# Side-chain swaps in a nanobody modelled against a nucleotide pyrophosphohydrolase

The target was a nucleotide pyrophosphohydrolase from Candidatus Thermoplasmatota, possibly a single domain of the protein. The site examined was a helical surface bearing charged, aromatic and aliphatic side chains.

Target sequence: MRISEAQRLIREMYFQRDRARGLLGTYLWFIEEVGELAEAMREGEGMEEEFADVLAWLLSLANLVGVDVEGAFLSKYYDKAPGRS

Starting binder, a 124-residue nanobody: QVQLVESGGGLVQPGGSLRLSCAASGFTISKYVMAWFRQAPGKEREGVSWLGGRVGVTTYVDSVKDRFTISRHNANNTVYLQMNMLKPEDTAIYYCAATTGSFPGDEEEFYSYWGQGTQVTVSS

In silico complex, binder last:
């Protein structure tokens, strides 16, 4: 699955709820999820689920502000990636 | 065994205040998203307020914003809902609920644990 496809999936699932919550509220819950990932890493358990949740919240934020995450990532990092051939 | 027990409900006049408590046993509340739901007579149950487990981010529905405050006391494993400036439309059974992982909002099927509820009645 491409990042753009995942971002579209998250938009389909959550965009209306995220707009109702607003940008600030969505950002705050993203920060909460980052805290939950940090705890999972400290405990050595549940990291896969928390990584997925953090990614999902990041994509929700990008959808609210109209950023194409895959395009932005490629624009910033593609020419610098070591395995780029 | 997991249990959530609500208390603090009662009869109050409009403009009054109540503080609800939700005592949790069988799990640590700081590892969960804790929520308050309510069900008014003849209505569907609705989410009211949410508290994140780790950072402690709070969210409120617009109808209670600036009047209700969700909080917790980790040492006694208890979540609170401070309700101020109460209105007749706040009359409902209030439920405490808990879920692991991501914030599901008002999607009841994603909450693993529920209390039995406490009645709040606001009338003159």
């Amino acid at each position: 699955m491409r990042i753009s496809e995942a971002q579209r999936l998250i938009r389909e699932m959550y965009f209306q709820r995220d707009r109702a919550r607003g940008l600030l509220g969505t950002y705050l819950w993203f920060i909460e999820e980052v805290g939950e990932l940090a705890e999972a890493m400290r405990e050595g358990e549940g990291m896969e689920e928390e990584f997925a949740d953090v990614l999902a919240w990041l994509l929700s934020l990008a959808n609210l502000v109209g950023v194409d995450v895959e395009g932005a990532f490629l624009s910033k990092y593609y020419d610098k990636a070591p395995g780029r051939s | 065994q997991v249990q959530l027990v609500e208390s603090g409900g009662g009869l109050v006049q409009p403009g009054g205040s109540l503080r609800l408590s939700c005592a949790a046993s069988g799990f640590t509340i700081s590892k969960y998203v804790m929520a308050w739901f309510r069900q008014a007579p003849g209505k569907e149950r609705e989410g009211v307020s949410w508290l994140g487990g780790r950072v402690g981010v709070t969210t409120y529905v617009d109808s209670v914003k600036d009047r209700f405050t969700i909080s917790r006391h980790n040492a006694n494993n208890t979540v609170y809902l401070q309700m101020n400036m109460l209105k007749p439309e706040d009359t409902a059974i209030y439920y405490c609920a808990a879920t692991t992982g991501s914030f599901p909002g008002d999607e009841e099927e994603f909450y693993s644990y529920w209390g039995q509820g406490t009645q709040v009645t606001v009338s003159s």

All structures and binding outcomes here were predicted, and none was tested experimentally. Residues are numbered sequentially along each chain, not by an antibody scheme. Each variant was built on and compared with the current lead, initially the starting nanobody.

## Variant 1

Leu51→Trp/Arg54→Lys changed two residues in the binder's CDR2. Their original contacts were unknown, because the starting nanobody could not be placed reliably on the target. The variant was predicted to bind less strongly than the current lead. Its placement was also uncertain, leaving no structural explanation.

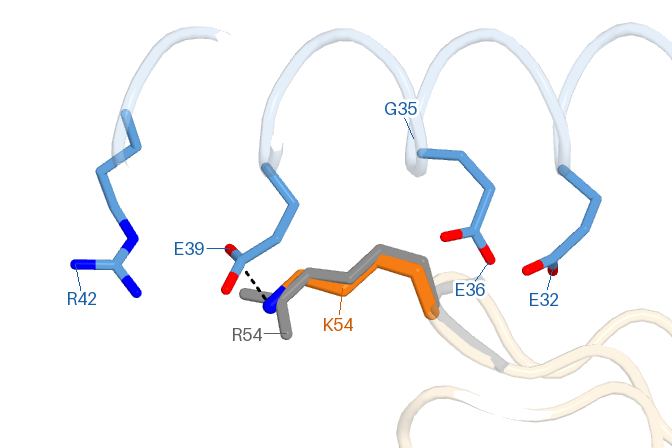
Arg54→Lys near target Glu32, Glu36 and Glu39, with the old side chain gray, the new one orange and target residues blue. These views use one predicted model apiece and draw its polar contacts as dashes; the text counts only contacts that most of the models share.

## Variant 2

Gly52→Ala/Arg54→Val put small hydrophobic side chains into CDR2, again at positions without known contacts. The result was a predicted loss of affinity, and no dependable binding mode emerged.

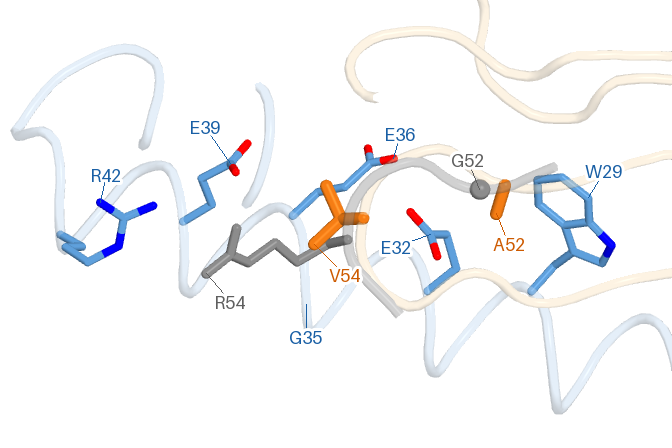
Gly52→Ala/Arg54→Val beside target Trp29, Glu32 and Glu36.

## Variant 3

Val55→Gly/Val57→Ser/Phe103→Leu/Glu107→Leu trimmed two CDR2 valines and replaced an aromatic and an acidic residue in CDR3, none with established partners. Modelled binding was diminished. The complex remained too uncertain to show why.

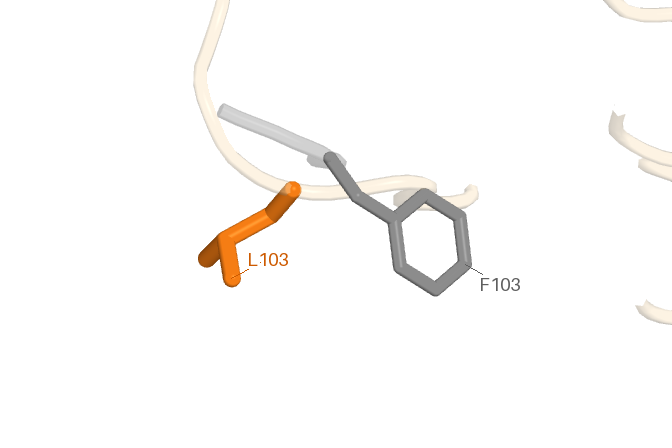
Phe103→Leu, with the old binder overlaid on the new pose and no target residue near enough to draw.

## Variant 4

Gly52→Thr/Gly53→Ser added hydroxyl groups to the still unplaced CDR2. This variant was expected to bind more weakly than the current lead, and it too lacked an interpretable interface.

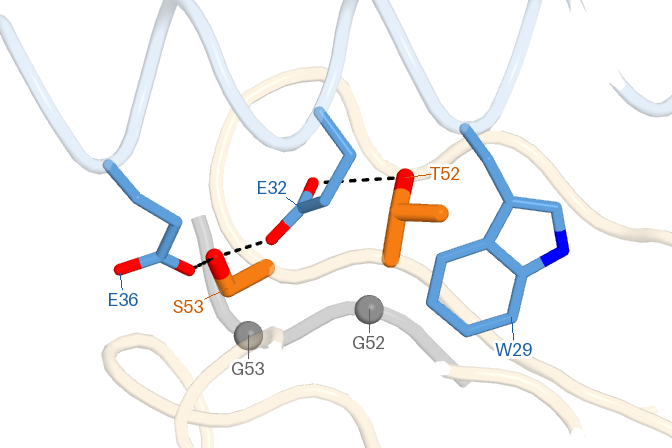
Gly52→Thr/Gly53→Ser near target Trp29, Glu32 and Glu36.

## Variant 5

Gly53→Arg/Arg54→Ile moved the positive charge one position along CDR2, where contacts were still undefined. The pair gave a predicted affinity gain and became the current lead.

A well-defined complex now appeared. Binder Arg53 formed salt bridges with target Glu36 and Glu39, while Ile54 lay against target Glu32, Gly35 and Glu36. Both hydrogen-bonded to Glu32 through the backbone. Arginine probably complemented the acidic helix face, and isoleucine could fill the space over a glycine, although neither swap was tested alone.

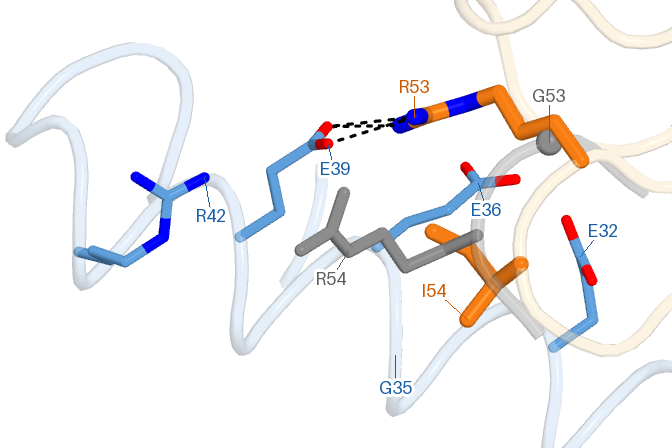
Gly53→Arg/Arg54→Ile with target Glu32, Gly35, Glu36 and Glu39.

## Variant 6

Arg53→Ser/Phe103→Tyr altered that arginine and a CDR3 phenylalanine resting on target Arg21, Trp29 and Trp57. Predicted binding was reduced. Ser53 hydrogen-bonded to target Glu32 and Glu36 but made no salt bridges, and Tyr103 lost contact with Trp29. Either loss could have outweighed the small gains made by binder Val55 and Gly56.

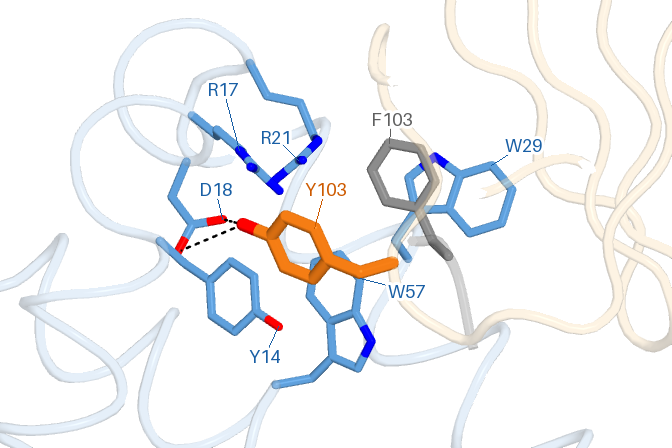
Phe103→Tyr among target Arg21, Trp29 and Trp57.

## Variant 7

Gly52→Ser/Val55→Ile/Gly105→Tyr/Asp106→Glu enlarged four residues. Gly52 had grazed target Trp29 and Glu32, Val55 had contacted Glu32, Gly105 had brushed Arg17, and Asp106 had lacked a stable partner. The variant was predicted to bind more strongly and became the current lead.

Ser52 hydrogen-bonded to target Glu32, and Ile55 reached target Ile31. Tyr105 packed against target Arg21, Trp29 and Trp57 and hydrogen-bonded to Arg21, with which Glu106 formed a salt bridge. The larger side chains apparently filled unused space with matching chemistry, but their contributions could not be separated.

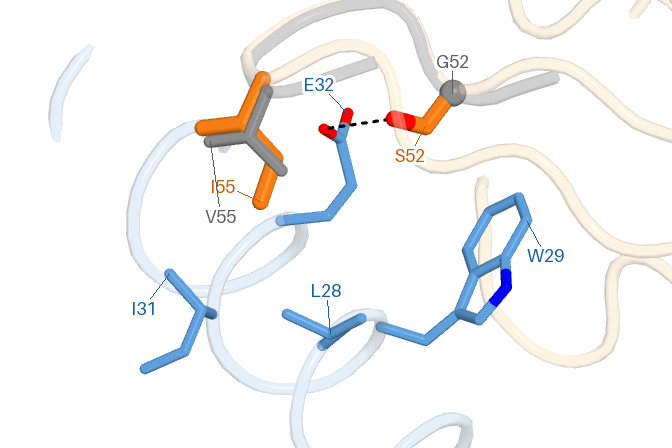
Gly52→Ser/Val55→Ile beside target Trp29, Ile31 and Glu32.

## Variant 8

Ile55→Arg/Glu106→Trp replaced the isoleucine on target Ile31 and Glu32 and the glutamate engaging target Arg17 and Arg21. Predicted affinity was about level, and the current lead was retained. Arg55 lost Ile31, while Trp106 packed on target Tyr14, Arg17 and Trp57. This aromatic packing may have offset the lost salt bridges, from position 106 to Arg21 and from binder Glu107 to Arg17.

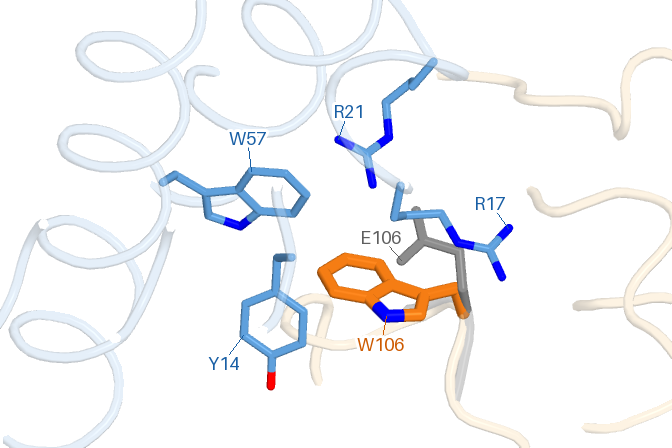
Glu106→Trp among target Tyr14, Arg17, Arg21 and Trp57.

## Variant 9

Ile55→Arg/Glu106→Tyr replaced the same two residues, with a smaller ring at 106. Modelled binding was diminished. The same salt bridges disappeared, and Tyr106 reached target Tyr14 and Arg17 but not Trp57. Since only this residue differed from variant 8, tyrosine seemed to compensate less fully than tryptophan.

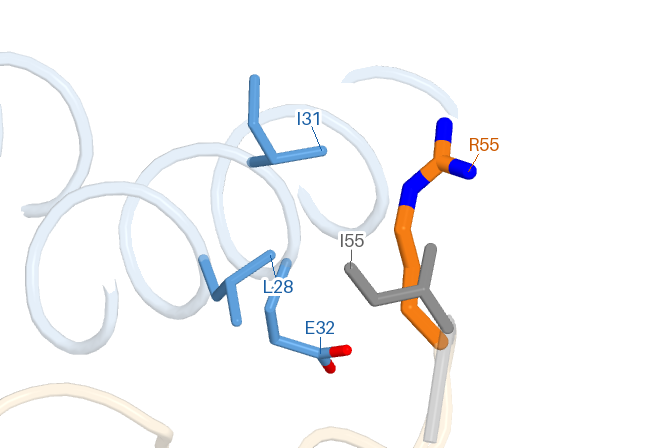
Ile55→Arg near target Leu28, Ile31 and Glu32.

## Variant 10

Arg53→Gly/Ile55→Val/Tyr105→Ala/Glu106→Asp shortened side chains that engaged the target's acidic helix, Ile31, tryptophans and arginines, respectively. The variant was expected to bind far less strongly than the current lead. It could no longer be placed reliably, plausibly because both loops lost anchors at once.

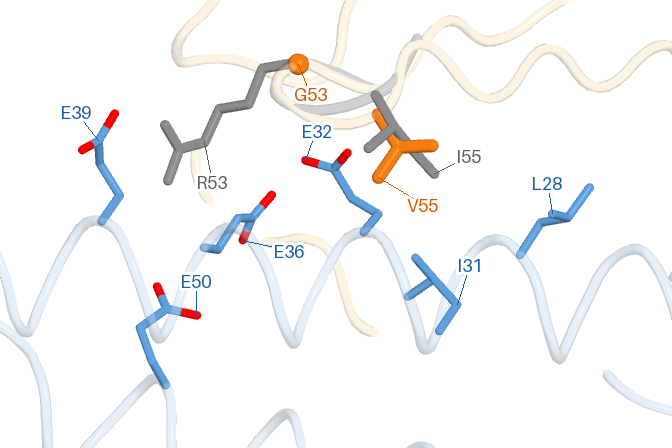
Arg53→Gly/Ile55→Val near target Ile31, Glu32, Glu36 and Glu39.

## Variant 11

Gly101→Arg/Pro104→Gly changed a CDR3 glycine that skimmed target Glu36 and a proline packed on target Tyr14. The swaps brought a predicted affinity gain, making this the current lead.

Arg101 found no lasting partner, and Gly104 only grazed Tyr14. Binder Phe103 gained a backbone hydrogen bond to target Glu33, while Ser102 lost its bond to that residue and Trp50 left target Trp29. The contacts did not clearly explain the gain. A more flexible loop or added positive charge near an acidic surface may have helped.

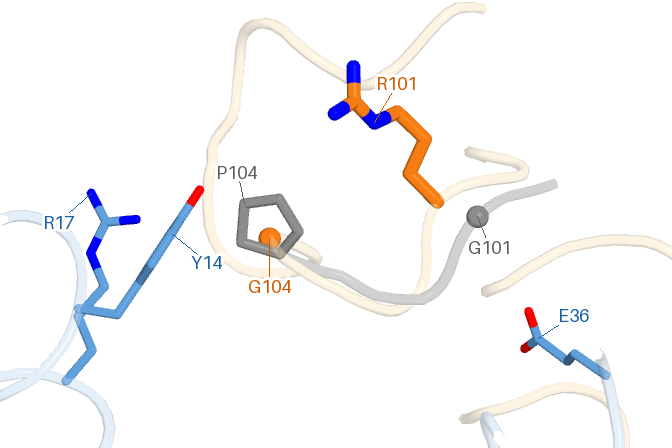
Gly101→Arg/Pro104→Gly with target Tyr14, Arg17 and Glu36.

## Variant 12

Ser52→Ala/Gly56→His/Thr59→Ile/Phe110→Leu removed the hydroxyls bonded to target Glu32 (Ser52) and Trp29 (Thr59), and changed two residues with only glancing contacts. Predicted binding was greatly diminished. Ala52 and Ile59 packed on Trp29 without hydrogen bonding, and His56 and Leu110 held no stable contacts. The lost hydroxyl bonds were a plausible cause, even though binder Tyr105 gained a bond to Trp29.

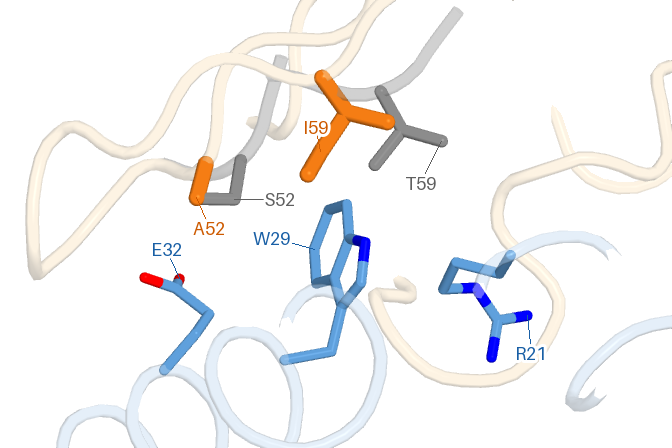
Ser52→Ala/Thr59→Ile beside target Arg21, Trp29 and Glu32.

## Variant 13

Phe103→Ile/Tyr105→Gly removed two CDR3 rings. Phe103 had nestled among target Ile10, Tyr14, Asp53, Ala56 and Trp57, and Tyr105 had covered Arg21, Trp29 and Trp57. The variant was predicted to bind much more weakly. Ile103 lost Ile10 and the backbone bond to target Glu33, and Gly105 made no steady contact. The smaller residues probably left this aromatic-rich surface underfilled.

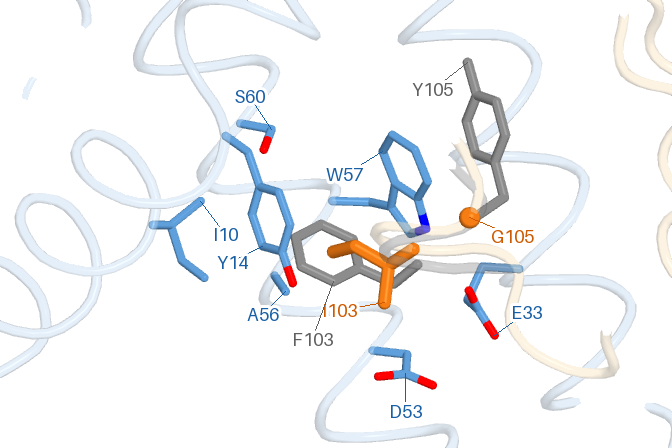
Phe103→Ile/Tyr105→Gly with target Ile10, Tyr14, Ala56 and Trp57.

## Variant 14

Leu51→Tyr/Ser52→Pro/Ser102→Ile/Phe110→Leu replaced two peripheral residues and the serines hydrogen-bonded to target Glu32 (Ser52) and Glu36 (Ser102). A large predicted affinity loss followed. Both bonds vanished, binder Arg53 lost target Glu39, and Ile54 withdrew from Glu32 and Gly35. Ile102 packed widely, but a nonpolar group against target Glu32, Glu33 and Glu36 was probably unfavorable, and proline may have distorted CDR2.

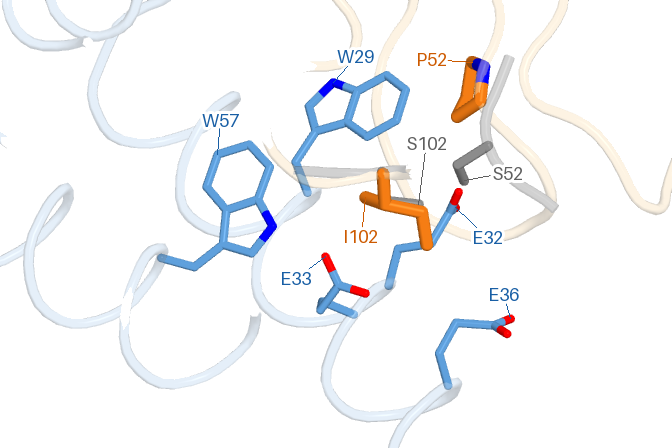
Ser52→Pro/Ser102→Ile among target Trp29, Glu32, Glu33 and Glu36.

## Variant 15

Ser52→Lys/Gly56→Tyr/Val57→Met/Glu106→Trp enlarged the serine and glycine beside target Glu32, the valine on target Leu28 and Trp29, and the glutamate paired with target Arg21. Modelled binding fell sharply. Lys52 neither hydrogen-bonded nor formed a salt bridge with Glu32, Tyr56 found no partner, Met57 kept only Leu28, and binder Thr59 lost its bond to Trp29. Trp106 packed as in variant 8, where it was tolerated, suggesting that crowding in CDR2 was responsible.

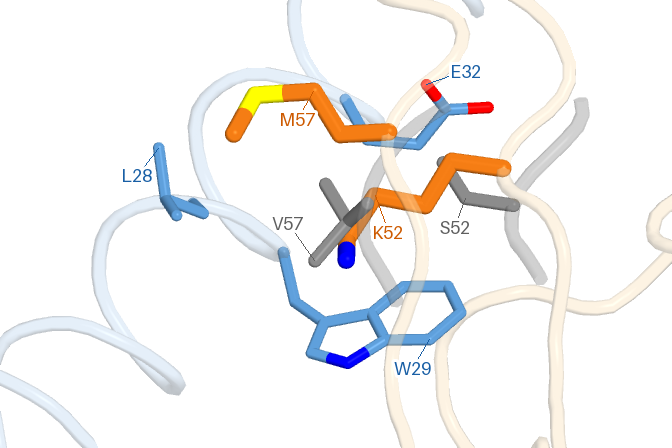
Ser52→Lys/Val57→Met beside target Leu28, Trp29 and Glu32.

## Variant 16

Lys31→Arg/Arg53→Thr/Ser102→Arg/Tyr105→Leu changed a CDR1 lysine grazing target Glu43, along with the partners of target Glu36 and Glu39 (Arg53), Glu36 (Ser102) and Arg21 (Tyr105). The variant was expected to bind far less strongly than the current lead.

Arg31 formed a salt bridge with target Glu43, and Arg102 with target Glu33, Glu36 and Glu50. However, Thr53 made no salt bridges, Leu105 lost Arg21, and binder Phe103 lost Glu33 and Asp53. New charge pairs apparently could not replace the existing fit.

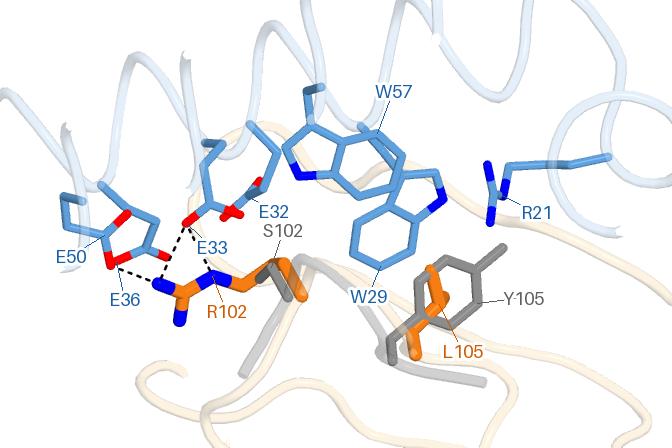
Ser102→Arg/Tyr105→Leu with target Arg21, Trp29, Glu33, Glu36 and Glu50.

## Variant 17

Thr59→Leu/Glu106→Gln replaced the threonine hydrogen-bonded to target Trp29 and the glutamate engaging target Arg17 and Arg21. The result was a large predicted loss of affinity. Leu59 packed on Arg21 instead, and Gln106 retained only a hydrogen bond to that arginine. Both losses may have mattered, as glutamine lacked the broad packing that seemed to offset the missing charge in variant 8.

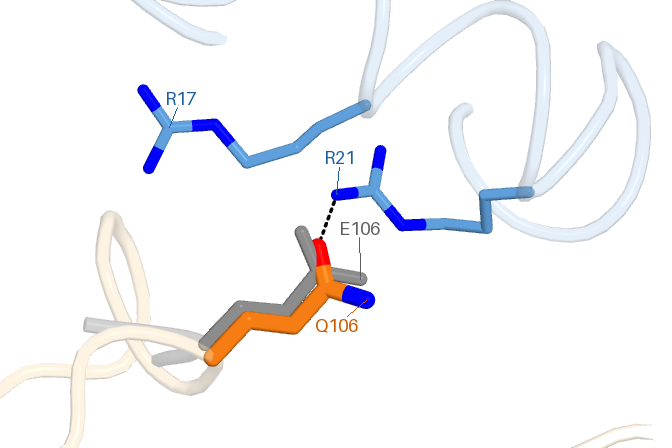
Glu106→Gln near target Arg17 and Arg21.

## The final design and the target's preferences

Variant 11 was the best design overall, carrying the swaps of variants 5, 7 and 11. It was predicted to bind far better than the starting nanobody, through a confidently modelled interface.

Final sequence: QVQLVESGGGLVQPGGSLRLSCAASGFTISKYVMAWFRQAPGKEREGVSWLSRIIGVTTYVDSVKDRFTISRHNANNTVYLQMNMLKPEDTAIYYCAATTRSFGYEEEEFYSYWGQGTQVTVSS

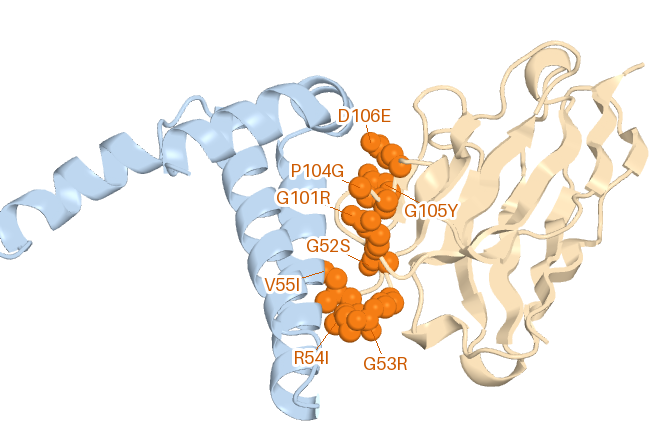
The final complex, with the target pale blue, the binder pale orange and side chains that differ from the start shown as orange spheres.

Because swaps were always combined, preferences at single positions remained inferences. Against the target's acidic helix, the predictions favored binder Arg53 to pair with Glu36 and Glu39, hydrophobic Ile54 and Ile55 over Gly35 and Ile31, and CDR2 backbone bonds to Glu32. They also favored small hydroxyl side chains at binder positions 52, 59 and 102, bonded to target Glu32, Trp29 and Glu36, respectively.

On the target's aromatic and basic surface, the predictions favored binder Phe103 against Ile10, Tyr14 and Trp57, and Tyr105 across Arg21, Trp29 and Trp57. Binder Glu106 and Glu107 complemented target Arg21 and Arg17, although tryptophan at 106 was tolerated alongside Arg55. Arg101 and Gly104 were favored together despite little direct contact.

The predictions argued against shortening binder Arg53, removing the CDR3 rings, crowding CDR2, and trading the bonded hydroxyls for hydrophobic or bulky groups, even where new contacts formed in exchange.